Mutating a nanobody against a Rhizobacter polyketide cyclase

Target, a polyketide cyclase from an unclassified Rhizobacter: MLQDVRIVTTSIAVPWQVVYEFARQPSLLPQWASGLAAGIVEEDGRWFGDSPMGRVQIEMAPDNPYGVLDHDVTLPDGTVFSNPMRAVANGDGCELSFTVFRADGVDSAQFEKDCAHVAGDLQALKRLMESRAHR

Starting nanobody (VHH): QVQLVESGGGLVQAGGSLRLSCAASGSIGSDNVMGWYRQAPGKQRELVAAINSGGSAKYADSVKGRFTISRDNAKNTVYLQMNSLKPGDTAVYYCNLEYFLGRLRATYWGQGTQVTVSS

The target site includes two loop stretches (S34 to A38, S51 to G54), strand residues such as H71, V73, F81 and F98, and a polar helical face bearing Q110, D114, H117 and D121. Numbering is sequential along each chain and follows no antibody scheme.

All structures and binding effects here are computed, not measured. Each candidate carries mutations in the working design, the best binder so far, and is compared with it.

Q: Is the G29A, D31E, Y108F candidate predicted to bind worse than the starting design?

A: Yes, far worse, so it is dropped. Originally, binder G29 grazes target S34 and G35, binder D31 hydrogen-bonds to target H117, and binder Y108 to the target backbone at P52 and M53. Glutamate is longer than aspartate and phenylalanine lacks tyrosine's hydroxyl, so either could disturb those bonds, but the candidate cannot be placed reliably enough to check.

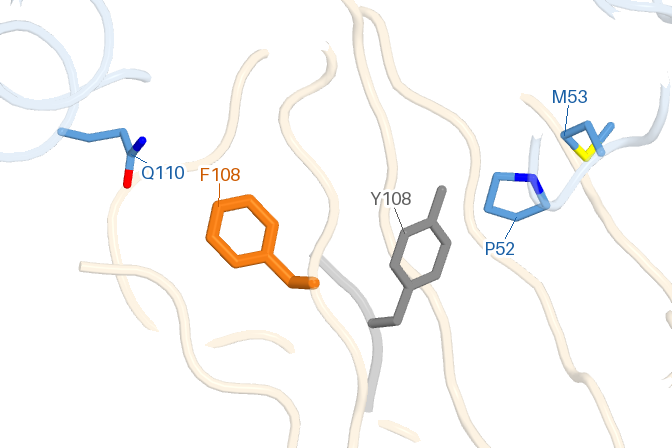
Y108F near target P52 and M53, with the old side chain gray, the new one orange and target residues blue. In every panel, a dashed line is a polar contact in that particular model; the text goes by what most predictions agree on, which may be fewer bonds.

Q: I'm deciding whether to order G29F, D31N, R103P. Is its predicted binding better or worse?

A: Much worse, and the starting design stays. Binder R103, in CDR3, lies against target F98 and V100 and hydrogen-bonds to N83 and the S82 backbone. Proline lacks that reach and restricts the loop. With no dependable modelled complex, however, the two CDR1 mutations remain suspects too.

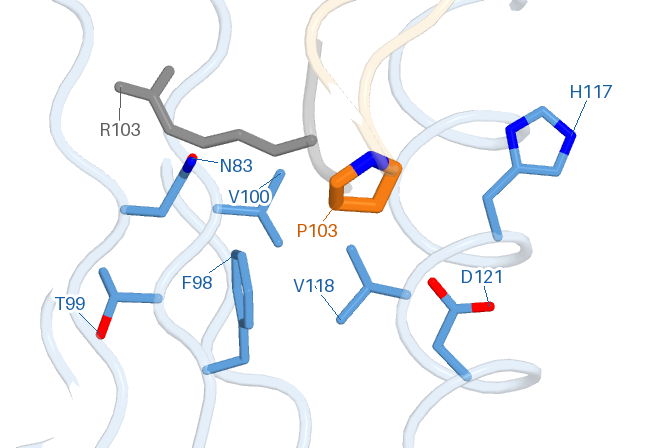
R103P with target N83, F98 and V100.

Q: Say we engineer in G102E, L104I and R105H. Gain, loss or no real change in predicted binding?

A: Gain, and this becomes the working design. Where binder G102 only brushes the target, E102 hydrogen-bonds to target H71 and rests against H71 and F98. Binder I104 keeps leucine's contacts with target V73 and F81 and adds M53. Binder H105 trades arginine's salt bridge to target D114 for a hydrogen bond and reaches target V106. Filling space beside the strands plausibly helps, though no mutation can be credited alone.

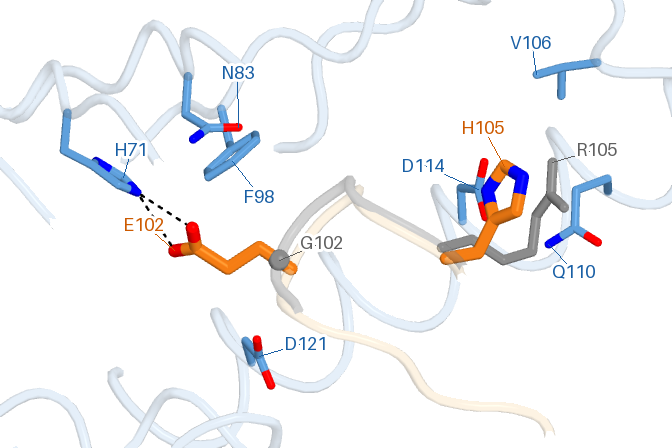
G102E and R105H with target H71, F98, Q110 and D114.

Q: Tell me plainly, does D31P help or harm predicted binding?

A: It harms, so D31 stays. This CDR1 aspartate hydrogen-bonds to target S34 and H117, whereas proline merely touches S34. Neighbouring binder S30 also loses a bond to the target S34 backbone. The position seems to need a polar group suited to these partners, although proline's rigidity may contribute.

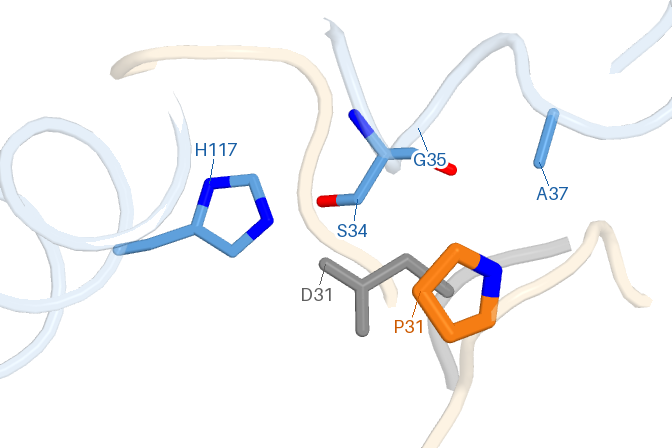
D31P with target S34 and H117.

Q: Is the D31N, E102G, I104L candidate expected to bind worse than the working design?

A: Yes, by a wide margin, and it is discarded. Glycine removes the binder side chain that meets target H71 and F98, leucine replaces the isoleucine lying on target M53, V73 and F81, and asparagine removes the charge beside target H117. No trustworthy complex emerges, so each is only a possible cause.

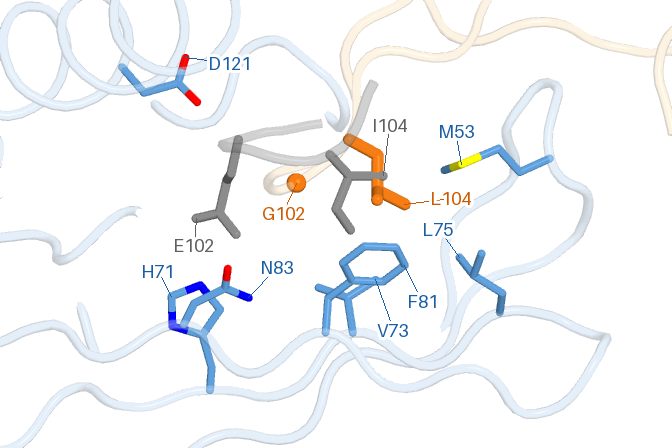
E102G and I104L laid onto the earlier design's pose, with target M53, H71, V73 and F81.

Q: Before I order Y99H, R103K, should I expect better or worse binding?

A: Worse; predicted binding drops sharply, and neither is kept. Binder Y99 spans target G35, S51, P52 and M53 and hydrogen-bonds to the G35 backbone, while the smaller histidine retains only P52 and M53. Lysine at binder 103 keeps arginine's packing and its bond to target S82, but loses the bond to target N83. Tyrosine's reach, arginine's extra hydrogen-bond donors, or both probably matter.

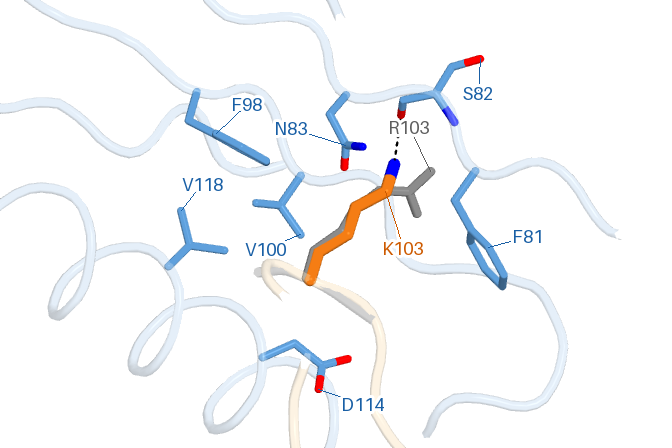
R103K with target F81, S82, N83 and V100.

Q: Suppose we introduce S27H, L101F and H105S. Is the computed result a gain, a loss or no real change?

A: Loss, so the working design stands. Binder H27 settles against target D50 and S51, which serine only skims. Phenylalanine at binder 101 keeps target G35 and L36 but exchanges M53 for V73. Binder S105 hydrogen-bonds to target Q110 and D114 but gives up histidine's packing there and on target V106. Lost packing may outweigh the additions, though the contacts do not settle it.

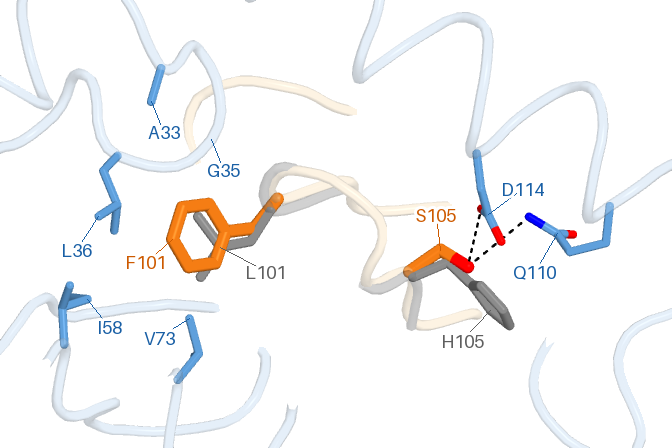
L101F and H105S with target L36, V73, Q110 and D114.

Q: In plain terms, does D31T with R103W help or harm modelled binding?

A: It harms greatly and is rejected. Threonine removes the carboxylate facing target S34 and H117, and tryptophan puts a bulky ring where arginine bonds to target S82 and N83. Either could be costly, but the candidate's position on the target is too uncertain to say.

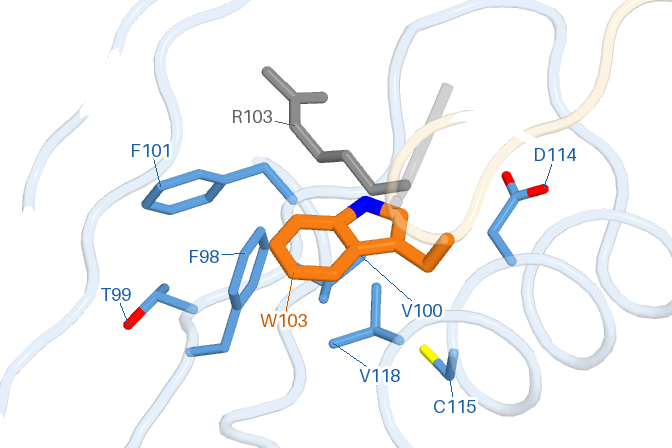
R103W laid onto the earlier design's pose, with target F98, V100 and D114.

Q: Is the F100W candidate predicted to bind worse than the working design?

A: No, it is better, and W100 is carried forward. Binder F100, in CDR3, leans on target K113 and H117. Tryptophan lies against target D114 and H117 and hydrogen-bonds to D114. An aromatic ring with an NH donor appears to suit this polar helix, even though binder S30 and D31 lose hydrogen bonds to target S34.

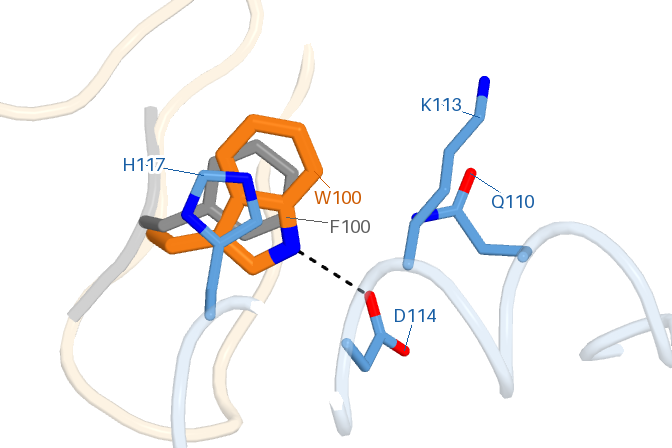
F100W with target K113, D114 and H117.

Q: I'm considering an order for E102D, I104P. Does it bind better or worse in the prediction?

A: Far worse, so both are dropped. The shorter aspartate may not reach target H71 as glutamate does, and proline may bend CDR3 away from the target's hydrophobic M53, V73 and F81. Without a reliable bound structure, both ideas remain guesses.

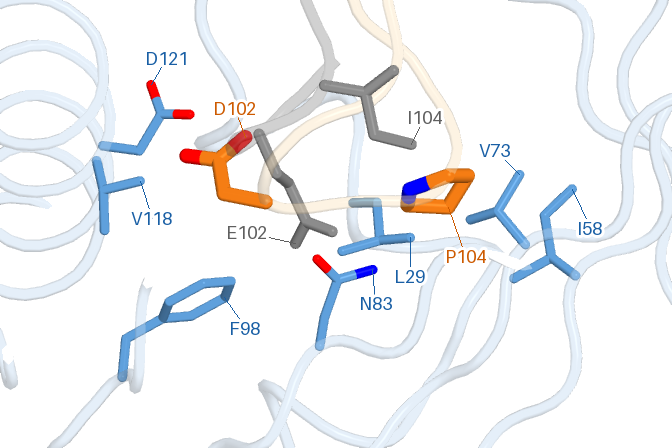
E102D and I104P with target V73, N83 and F98.

Q: Say we make G29I alone. Gain, loss or no real change in expected binding?

A: Loss, and the candidate is set aside. Binder G29 lightly touches target S34 and G35, and isoleucine only grazes target A38. Binder S30 shifts from its backbone bond with target S34 to target G35 and A37, binder I28 leaves target P52, and binder D31 loses its bond to target H117. CDR1 seems to rearrange for little return.

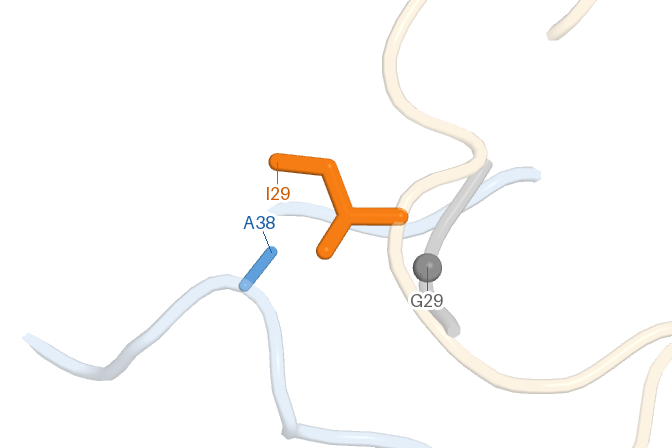
G29I near target A38, with the old binder laid onto the new pose.

Q: Put simply, do E102M, A106S and Y108E help or harm predicted binding?

A: They harm it severely, and none is kept. Binder M102 touches target L29 and H71 but lacks glutamate's bond to H71 and contact with F98. Binder S106 meets target M53, as alanine does. Binder E108 scarcely reaches target P52, losing tyrosine's packing and hydrogen bond. Positions 102 and 108 therefore look the likelier causes.

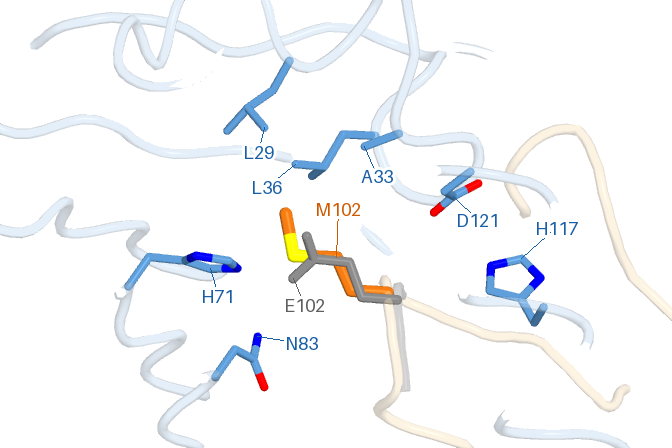
E102M with target L29 and H71.

Q: Is the G29I, S30G candidate computed to bind worse than the working design?

A: No, it is better, and it becomes the working design. Unlike glycine, binder I29 now nestles against target A37 and A38. Binder position 30 gives up its backbone bond to target S34, but binder D31 gains backbone and side-chain bonds to S34 while holding target H117. Binder I28 again leaves target P52. Since G29I alone loses, S30G makes the difference, perhaps by letting the loop flex to seat isoleucine. S30G alone is untested.

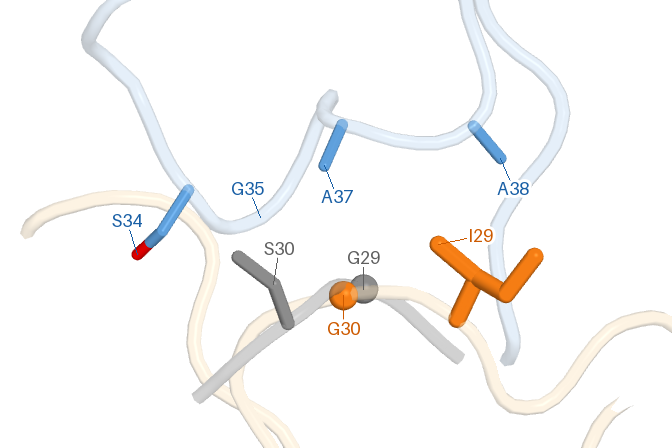
G29I and S30G with target S34, A37 and A38.

Q: If I order L101Y, H105R, should I expect better or worse binding?

A: Worse; modelled binding falls steeply, and neither is adopted. Tyrosine at binder 101 keeps target L36 and V73 but swaps M53 for G35. Binder R105 trades histidine's bond to target Q110 for a salt bridge with D114. CDR1 also loses its contact with target A38 and a bond to S34. A large polar ring may fit the hydrophobic patch poorly, and the salt bridge does not rescue the pair.

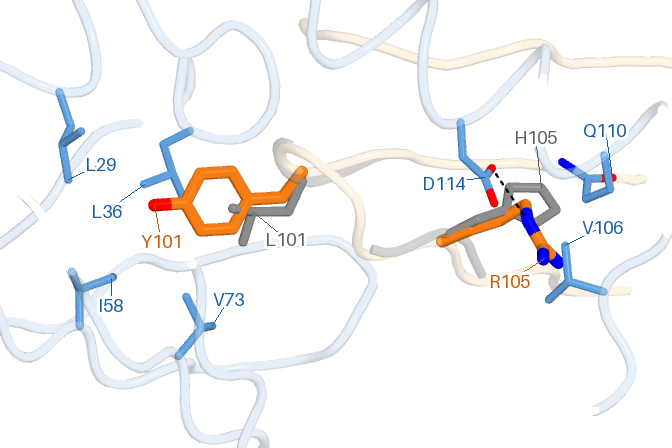
L101Y and H105R with target L36, V73, Q110 and D114.

Q: Suppose we build in D31L and W100E. Gain, loss or no real change in predicted binding?

A: A large loss, so the working design stays. Binder L31 still touches target S34 and H117 but makes none of aspartate's hydrogen bonds. Binder E100 bonds to target Q110 but puts a negative charge beside target D114, tryptophan's former partner. Lost bonds and charge repulsion are both plausible causes.

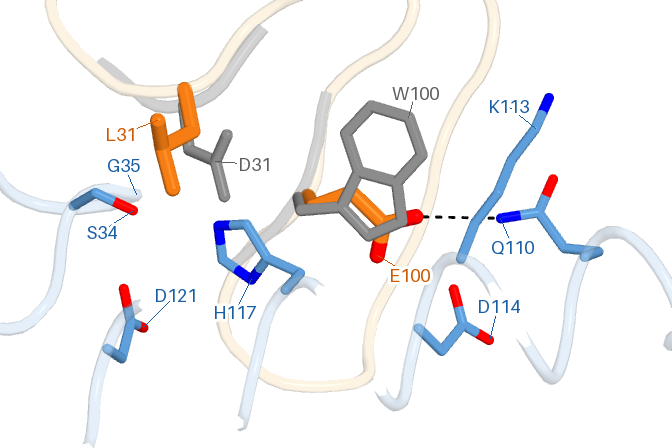
W100E and D31L with target S34, Q110, D114 and H117.

The best design overall carries G29I, S30G, F100W, G102E, L104I and R105H. It is predicted to bind far better than the start, with a confidently modelled interface.

Final nanobody: QVQLVESGGGLVQAGGSLRLSCAASGSIIGDNVMGWYRQAPGKQRELVAAINSGGSAKYADSVKGRFTISRDNAKNTVYLQMNSLKPGDTAVYYCNLEYWLERIHATYWGQGTQVTVSS

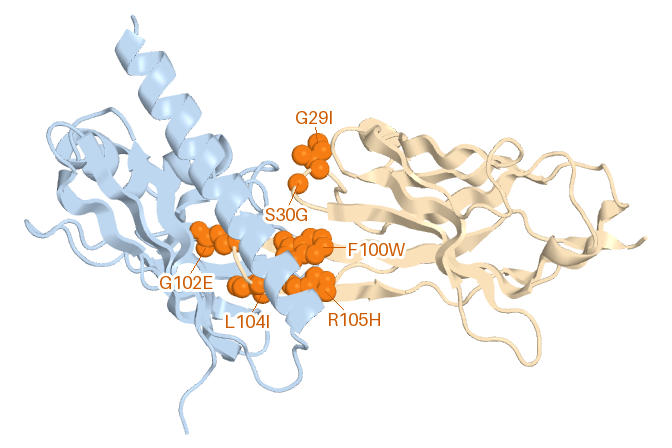
The whole final complex, with the target pale blue, the binder pale orange and side chains that differ from the start as orange spheres.

The predictions favor a binder whose CDR3 carries most of the interface. Aromatics fit at binder Y99, across target G35 and S51 to M53, and at binder Y108, on target P52. Binder W100 offers both a ring for target H117 and a donor for D114. Aliphatic binder L101 and I104 cover the hydrophobic surface around target M53 and V73. Long polar side chains at binder E102 and R103 reach target H71, S82 and N83, while binder H105 bonds to target Q110. In CDR1, the predictions favor D31 between target S34 and H117, and I29 when paired with G30.

They disfavor replacing binder D31 or R103, shortening E102, and making G29I alone. Prolines in these loops, aromatics at binder 101 and acids at binder 100 or 108 also appear only in losing candidates. Most of these warnings come from combined mutations, so they are less certain for any single position.